The surface this binder covers on the response regulator UvrY has two parts: a helical patch of isoleucine, leucine and tyrosine with a lysine alongside, and a more polar stretch rich in serine. Every structure and outcome here is a computational prediction about that interface, not a measurement.

Target: MTKRLKVLIVDDHTLFRKGLKEILLDTPYIKECKEAKSGYEAIDILSKESFDIVFLDIAMSDINGIETLKKIKILYPETKILMLSMYPEEQYAIRSLKCGASGYLTKSADPEELLKAVDKIIKGGKYLPHTFSEKLLHYIDKSEDIPPHEKLSEREFQVFLMIAKGKSLIEISKELSISIKTVSTYRARILEKLGLENNAEIINYAIKHGLIV

Starting minibinder: SDEEEYLAAMRAEAQTTFLMADLIVRIAMPRAAAGGGTGEERRELARIQRRAEELREEIKTGDSDELLEIQDELNRLMERAERIVLRMQRRAQ

The predicted pose of the binder on its target:
């Protein structure tokens, strides 16, 4: 029998979400496509009905996609989740898979790659863009020790990566639309959780753990 | 003013965190009651819900430092509820 899929799209960017829905509904084996604008709305919908796959944006404004992913996998462990991101960085893919995602795609992926990812995930596999190296498979294998940076919240990790790439607190404040005081608070939490004292040590930590080049 | 907009955004973020914590407890509670959770776990979920509701009221009057502390505590309450869900799932398997 041909399986017909019920899918949920979770993304707060209206144009992308509508475009993705059109692509999916034009696919013969997708029967139903529902939408959520936030992590809260996604979990509320999941409490009322099940889905074969959830497309989850990483960069949502209310509760970010990695946090939403963690909550869905705790509450509905059988639900398959494909993360979608504007970020091509392998570190977001690594965090996604370690948090239970079934795959990761950039939002620039064409429809053929999207449908290939869906097919692989529905069959029980995991999907990564072919631009990601075999080194990523090594990171997916579970380490005996959990690195301290895995204890950072998603917002803390975002700020940590920005600092490690040399962005100033002012630049981070502007990019995230938060006050410099709030960025400074996140930096303090990052330093405490990583056992570090300054930005130079953040940069060195990130290089040592392969989180930047 | 920029400060008023920043504070309003912080309150909205804390309120969203409260709504998520409340939703997770409301999902977990029926599962615990249906035989998935111990009596202690059911009482803990009730304590989490009550504490989250108290924090919701504090959002209305908190300054920026207090709102960050409220958000941190709401996140810890969510983590506690999530751990209960995970324990219930492990026993079901």
């Amino acid at each position: 029998m041909t399986k017909r899929l019920k899918v949920l799209i979770v993304d707060d960017h209206t144009l992308f979400r509508k475009g993705l829905k059109e692509i999916l509904l034009d696919t013969p084996y997708i029967k139903e496509c529902k939408e959520a604008k936030s992590g809260y709305e996604a979990i509320d919908i999941l409490s009322k009905e099940s889905f074969d796959i959830v497309f989850l944006d990483i960069a949502m404004s209310d509760i970010n996609g990695i946090e939403t992913l963690k909550k869905i996998k705790i509450l509905y462990p059988e639900t398959k989740i494909l993360m979608l991101s504007m970020y091509p960085e392998e570190q977001y893919a690594i965090r996604s898979l370690k948090c239970g995602a079934s795959g990761y795609l950039t939002k620039s992926a064409d429809p053929e790659e999207l449908l290939k990812a869906v097919d692989k995930i529905i069959k029980g596999g995991k999907y990564l863009p072919h631009t990601f190296s075999e080194k990523l498979l090594h990171y997916i294998d579970k380490s005996e020790d959990i690195p301290p940076h895995e204890k950072l919240s998603e917002r803390e990790f975002q700020v940590f990566l920005m600092i490690a790439k040399g962005k100033s607190l002012i630049e981070i404040s502007k990019e995230l639309s938060i006050s410099i005081k709030t960025v400074s608070t996140y930096r303090a939490r990052i330093l405490e959780k990583l056992g570090l004292e300054n930005n130079a040590e953040i940069i060195n930590y990130a290089i040592k753990h392969g989180l930047i080049v | 003013s920029d400060e008023e907009e920043y504070l309003a955004a912080m309150r909205a973020e804390a309120q969203t965190t409260f709504l998520m914590a409340d939703l997770i407890v409301r999902i977990a509670m029926p599962r615990a009651a249906a035989g998935g959770g111990t009596g202690e776990e059911r009482r803990e979920l009730a304590r989490i819900q009550r504490r989250a509701e108290e924090l919701r009221e504090e959002i209305k009057t908190g300054d920026s430092d207090e709102l960050l502390e409220i958000q941190d505590e709401l996140n810890r309450l969510m983590e506690r509820a999530e751990r209960i869900v995970l324990r219930m799932q492990r026993r079901a398997q």

The binder docks through helices 1 and 3. Substitutions always refer to the binder, and each mutant is built on and compared with the template, the best design so far.

Problem: How would Y6I/R42Q/L68E/N75R change the predicted interaction with the target?

Solution: It would strengthen it. Binder residue 6 trades target Ser179 for the more hydrophobic Ile180. Where binder Leu68 rested on target Thr185, glutamate hydrogen-bonds to Ser179 and Thr182, plausibly a better match for these hydroxyls. Binder Arg75 gains a salt bridge to target Glu67, while position 42, on helix 2, makes no lasting contact. The four share the credit, and this mutant becomes the template.

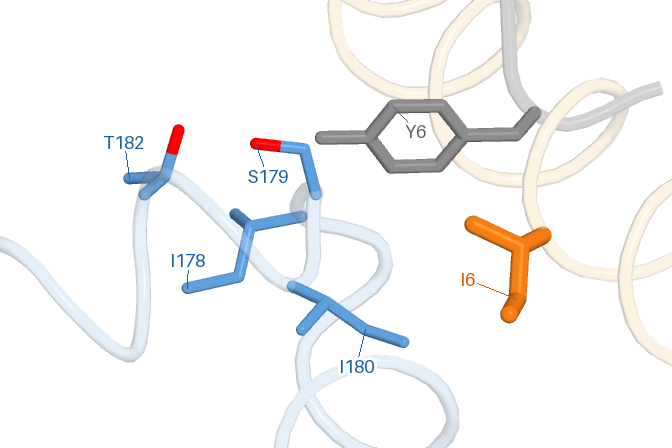
Y6I near target Ser179 and Ile180, with the old side chain gray, the new one orange and target residues blue. Each close-up shows one of several predicted models, with close polar atoms joined by dashes; a bond that most other predictions lack is treated as absent in the text.

Problem: Does E13Q/L23Y/R75A/E82L do anything to predicted binding?

Solution: Yes, it weakens it greatly, and no reliable complex emerges. Binder Leu23 sits against target Tyr40, Ile43 and Asp44, where tyrosine may be too bulky. The mutant also gives up the salt bridges from binder Arg75 to target Glu67 and binder Glu82 to target Lys71, so blame is hard to assign.

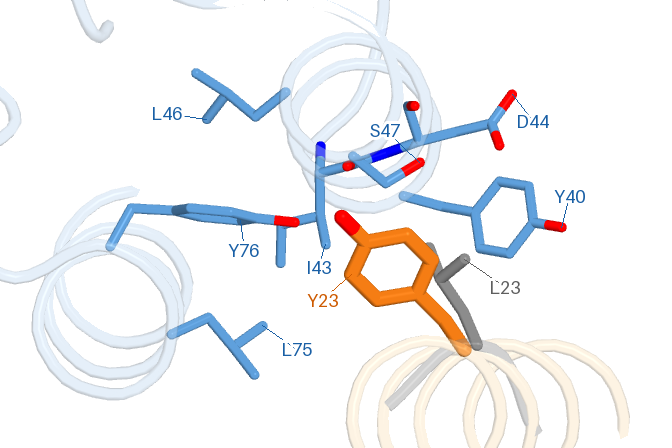
L23Y laid onto the template's pose, near target Tyr40, Ile43 and Asp44.

Problem: Is I6D/R75E predicted to bind better than the template, worse, or the same?

Solution: About the same. Binder residue 6 moves from target Ile180 to Ser179, and Glu75 loses the bridge to target Glu67, only grazing Tyr186. New contacts may compensate: binder Ala9 meets target Ser179, and binder Ser64 hydrogen-bonds to target Lys181. The template stays.

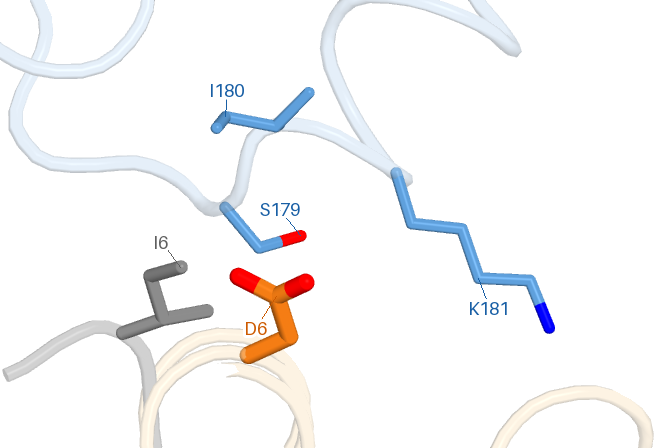
I6D beside target Ser179, Ile180 and Lys181.

Problem: Would R75L/L86A likely compromise the binder's modelled hold?

Solution: Unlikely; it stays about the same. Binder position 75 again loses its bridge, which seems dispensable, and Ala86 scarcely reaches target Ile74, which leucine rested against. Binder Gln89 shifts its hydrogen bond from the backbone of target Ile74 to that of Leu75.

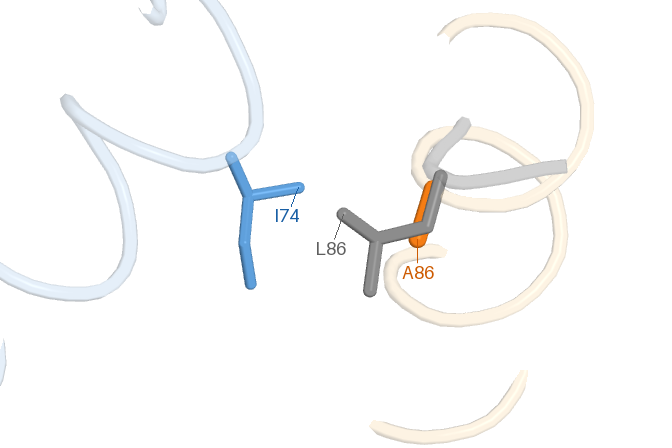
L86A beside target Ile74.

Problem: In the model, does E5L/E68S/E82R/Q89N tighten or loosen the complex?

Solution: It loosens it sharply, leaving the docking uncertain. Binder Glu5 and Glu82 pair with target Lys174 and Lys71; leucine cancels the first pairing, and arginine may turn the second into repulsion. The hydrogen-bonding side chains at binder positions 68 and 89 also shorten, so no single cause stands out.

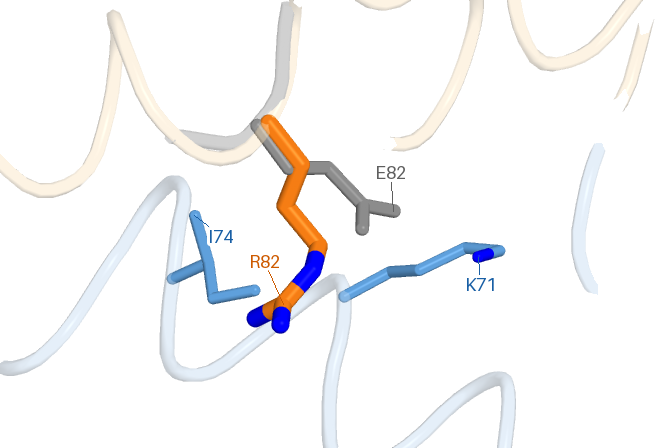
E82R placed on the template's pose, beside target Lys71 and Ile74.

Problem: How would T16L/M20R alter the computed interaction?

Solution: It would weaken it severely, with no dependable placement of the binder. Binder Thr16 touches target Ile63, and Met20 nestles among target Tyr40, Ile43, Ile63 and Lys71. Arginine would put a positive charge in this largely oily site beside a lysine, a plausible cause, though Leu16 may contribute.

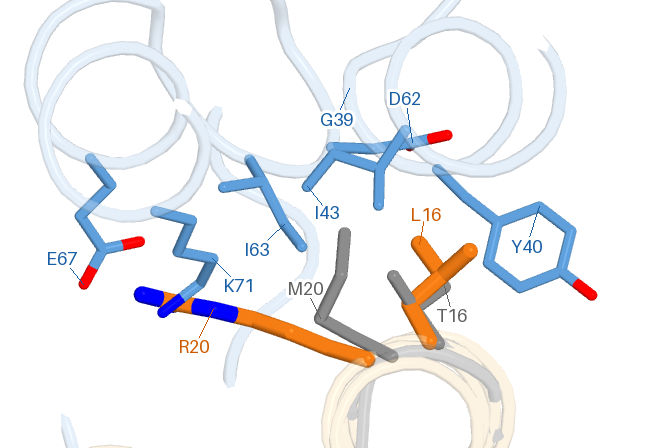
M20R and T16L laid onto the template's pose, near target Tyr40, Ile43, Ile63 and Lys71.

Problem: Does E5Y/I6F/E13H/M20I affect predicted binding at all?

Solution: Yes, it weakens it greatly, and the model cannot settle on a complex. Isoleucine keeps binder position 20 hydrophobic, but its branched shape may fit less well than flexible methionine. Alternatively, the trouble may lie with the three new rings, at binder positions that contact target Lys174, Ile180 and Ser177.

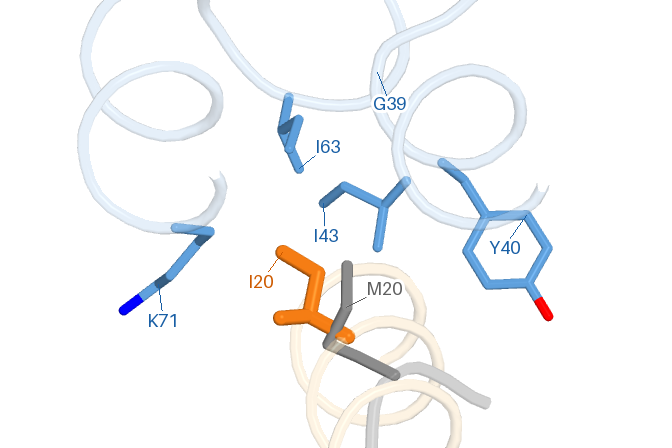
M20I among target Tyr40, Ile43, Ile63 and Lys71.

Problem: Is D65E/E82I expected to bind better, worse, or the same?

Solution: Much worse, with no trustworthy docking. Binder residue 65, partner of target Lys181, lengthens but keeps its charge. Isoleucine at 82 could suit target Ile74, yet it removes the binder's only salt bridge to target Lys71. That loss is the likelier cause, although it is not isolated.

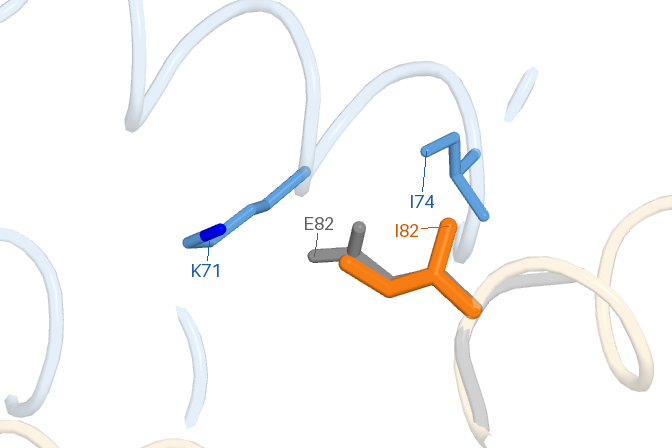
E82I placed on the template's pose, beside target Lys71 and Ile74.

Problem: Would M10T/L19E/R75K/E82F compromise the predicted hold?

Solution: Yes, badly; the binder finds no convincing position. Binder Met10 and Leu19, which lie against target Ser179 and Tyr40, turn polar, while position 75 stays positive. Phe82 once more leaves target Lys71 without an acidic partner, a recurring suspect.

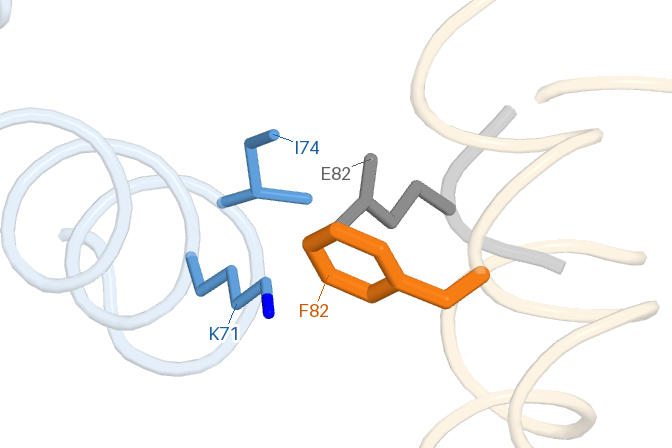
E82F beside target Lys71 and Ile74.

Problem: Does T16M/Q89I tighten or loosen the modelled complex?

Solution: It loosens it. Binder residue 16 still touches target Ile63, and residue 89 still touches target Pro77. But isoleucine has no amide to replace glutamine's hydrogen bond to the backbone of target Ile74, which probably explains the decline.

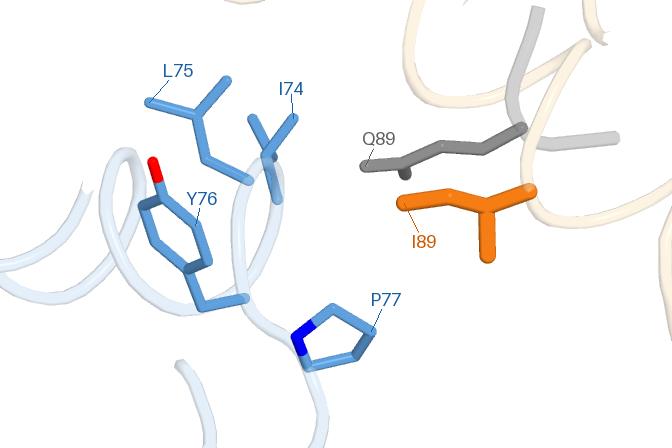
Q89I near target Ile74 and Pro77.

Problem: How would E13R/E68Q change the predicted interaction?

Solution: It likely wouldn't. Binder Arg13 keeps the contact with target Ser177 but, along with binder Arg75, lies near the like-charged target Arg155. Binder Gln68 keeps the hydrogen bond to target Thr182 and drops that to Ser179. New contacts from binder Asp2 and Glu5 to target Ile170 and Lys174 may offset these costs.

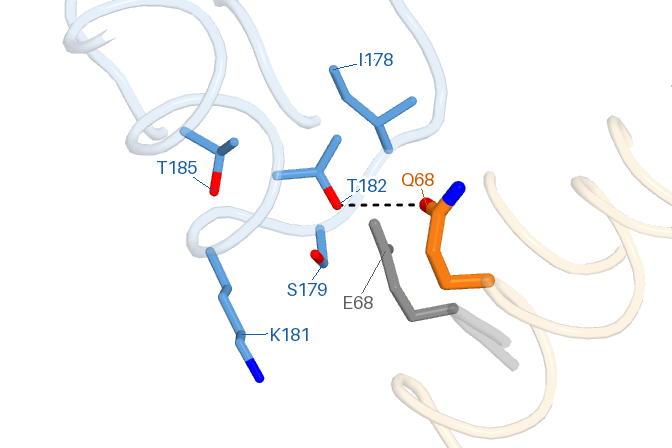
E68Q near target Ser179 and Thr182.

Problem: Does D65Y/E68D/L86S/Q89E do anything to computed binding?

Solution: Yes, it weakens it. Binder Asp68 retains both hydrogen bonds, and Glu13 gains a bridge to target Arg155. However, binder Tyr65 merely leans on target Lys181 where aspartate paired with it, and Ser86 hardly reaches target Ile74. Binder Glu89 loses the bond to that residue's backbone, perhaps because a carboxylate cannot donate a hydrogen.

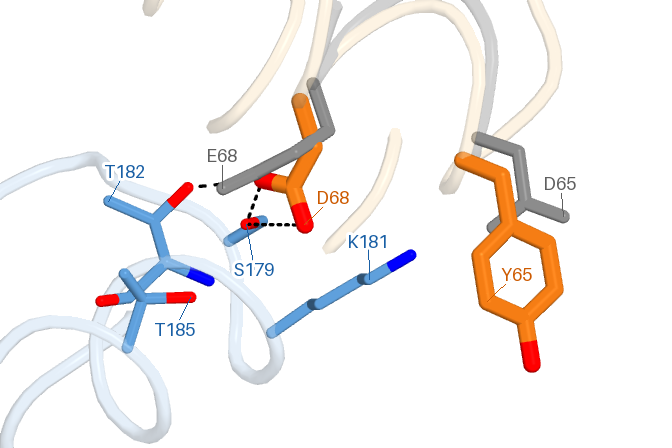
E68D and D65Y near target Ser179, Lys181 and Thr182.

Problem: Is M78E/Q89N predicted to bind better, worse, or the same?

Solution: Better. Binder Met78 simply rested against target Lys71, whereas glutamate forms a salt bridge with it, the likely gain. Binder Asn89 keeps the hydrogen bond to the backbone of target Ile74, though it lets go of Pro77, and binder Met20 loses target Ile63. This mutant becomes the template.

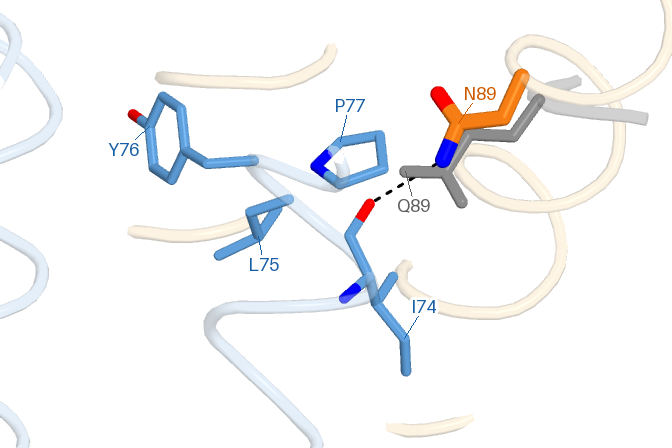
Q89N near target Ile74 and Pro77.

Problem: Would E13R/L19E/Q71M/E82L compromise the modelled hold?

Solution: Unlikely; the hold tightens. Binder Leu82 gives up the bridge to target Lys71 and packs against Ile74 and Leu75. Earlier mutants lacking Glu82 fared badly, but binder Glu78 now pairs with that lysine, which may free position 82 to be hydrophobic.

Binder residue 13, which only brushed target Ser177, now rests on it and hydrogen-bonds to the backbone of target Asp62, despite nearby Arg155. Binder Glu19 stays on target Tyr40, and Met71 grazes target Ser177. All four substitutions pass into the template, none with sole credit.

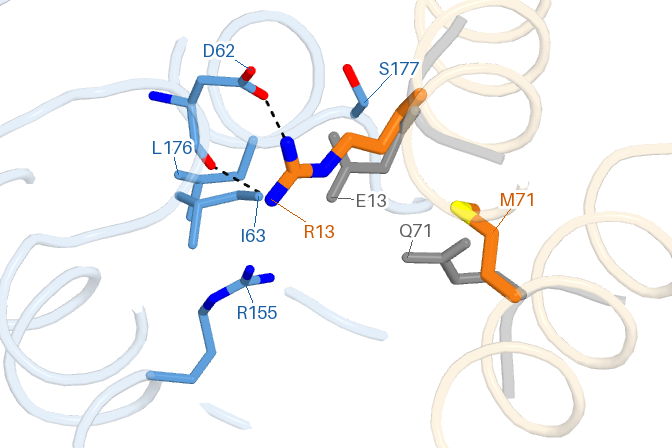
E13R and Q71M near target Asp62, Arg155 and Ser177.

Problem: In the model, does A9V/E68Q/L82H/V85T tighten or loosen the complex?

Solution: It loosens it. Binder Val9 loses alanine's backbone hydrogen bond to target Ser177. Binder Gln68, tolerated earlier, now loses both target Ser179 and Thr182, and the binder's bridges to target Lys174 vanish. Binder His82 trades target Leu75 for Lys71, and Thr85 keeps valine's contacts, but both bring polarity to a hydrophobic patch. Any of these could contribute.

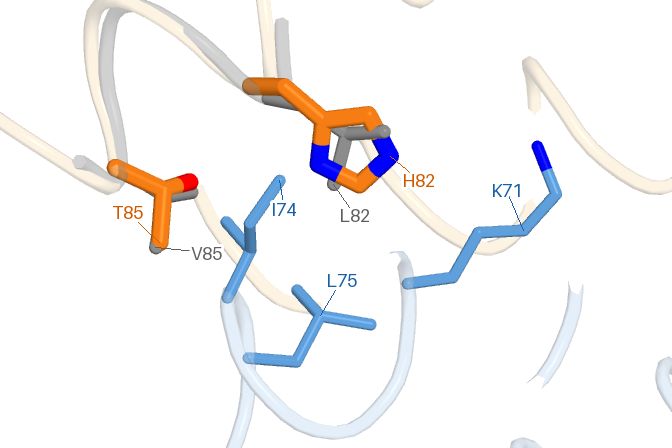
L82H and V85T near target Lys71, Ile74 and Leu75.

Problem: How would D2F/L23M/R31M/N89M change the predicted interaction?

Solution: It would weaken it drastically, with no credible docking. Binder Asp2 can no longer pair with target Lys174, and methionines cannot reproduce the hydrogen bonds from binder Arg31 and Asn89 to the backbones of target Leu75 and Ile74. These losses may matter more than the conservative change at binder Leu23.

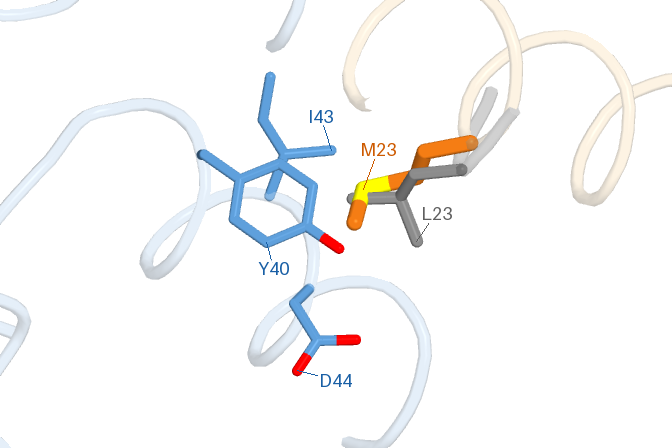
L23M beside target Tyr40, Ile43 and Asp44.

Problem: Does E5R/E19A affect predicted binding at all?

Solution: Not really, it is about neutral. Binder Ala19 still touches target Tyr40. Binder Arg5 forfeits the bridge to target Lys174, and neighbouring Ile6 and Ala9 lose contacts too. The contacts do not explain why this costs so little.

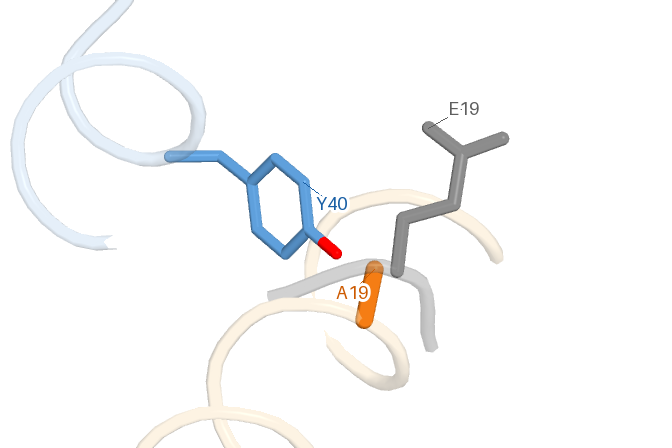
E19A beside target Tyr40.

Problem: Is R13H/T16I/L23R/R31W expected to bind better, worse, or the same?

Solution: Much worse. Binder His13 hydrogen-bonds to the backbones of target Asp62 and Ser177, and Ile16 skims Asp62 and Ile63. Binder Arg23 gains a bridge to target Asp44 but abandons Ile43. Binder Trp31 loses the bond to target Leu75, and binder Ile24 leaves that residue too. The new polar contacts apparently cannot repay the losses on the hydrophobic patch.

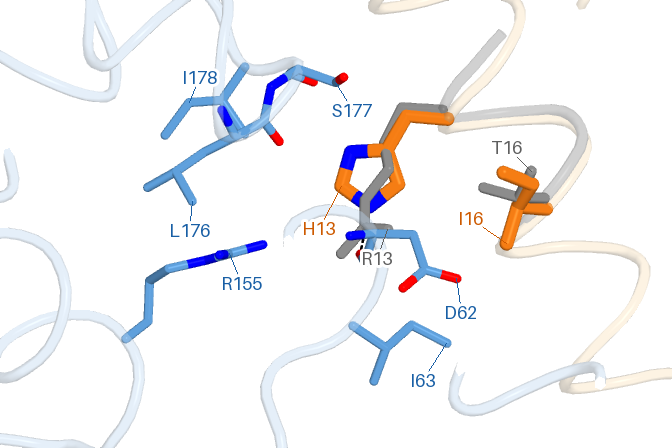
R13H and T16I near target Asp62, Ile63 and Ser177.

The best design carries Y6I/E13R/L19E/R42Q/L68E/Q71M/N75R/M78E/E82L/Q89N. It has a confidently modelled interface and is predicted to bind far better than the start.

Final minibinder: SDEEEILAAMRARAQTTFEMADLIVRIAMPRAAAGGGTGEEQRELARIQRRAEELREEIKTGDSDELEEIMDELRRLEERALRIVLRMNRRAQ

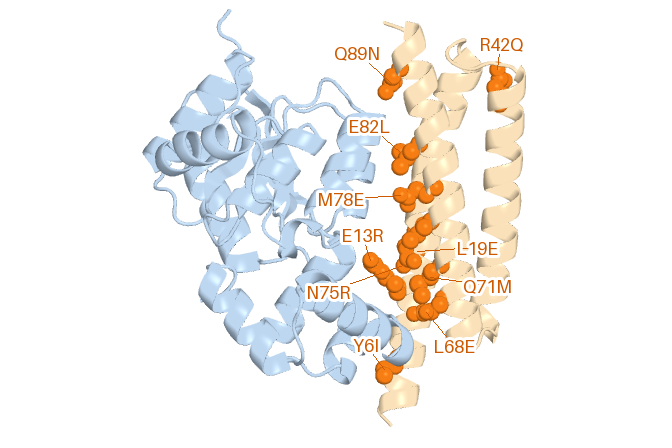
The final complex, with the target pale blue, the binder pale orange and side chains that differ from the start as orange spheres.

What does this target want? The predictions favor hydrophobic side chains over target Tyr40, Ile43, Ile74 and Leu75, supplied by binder Met20, Leu23, Ile24, Ile27, Leu82 and Val85. They favor an acid for target Lys71, at binder position 82 or 78, and hydrogen-bond donors at 31 and 89 for the backbones of target Leu75 and Ile74. On the polar stretch, a carboxylate at binder position 68 suits target Ser179 and Thr182, while binder positions 5, 6, 19 and 75 appear more forgiving.

Since substitutions always came in groups, the cautions are inferences too: avoid charge or extra bulk at binder positions 20 and 23, avoid losing the bonds to the target's backbone, and avoid leaving target Lys71 without an acidic partner.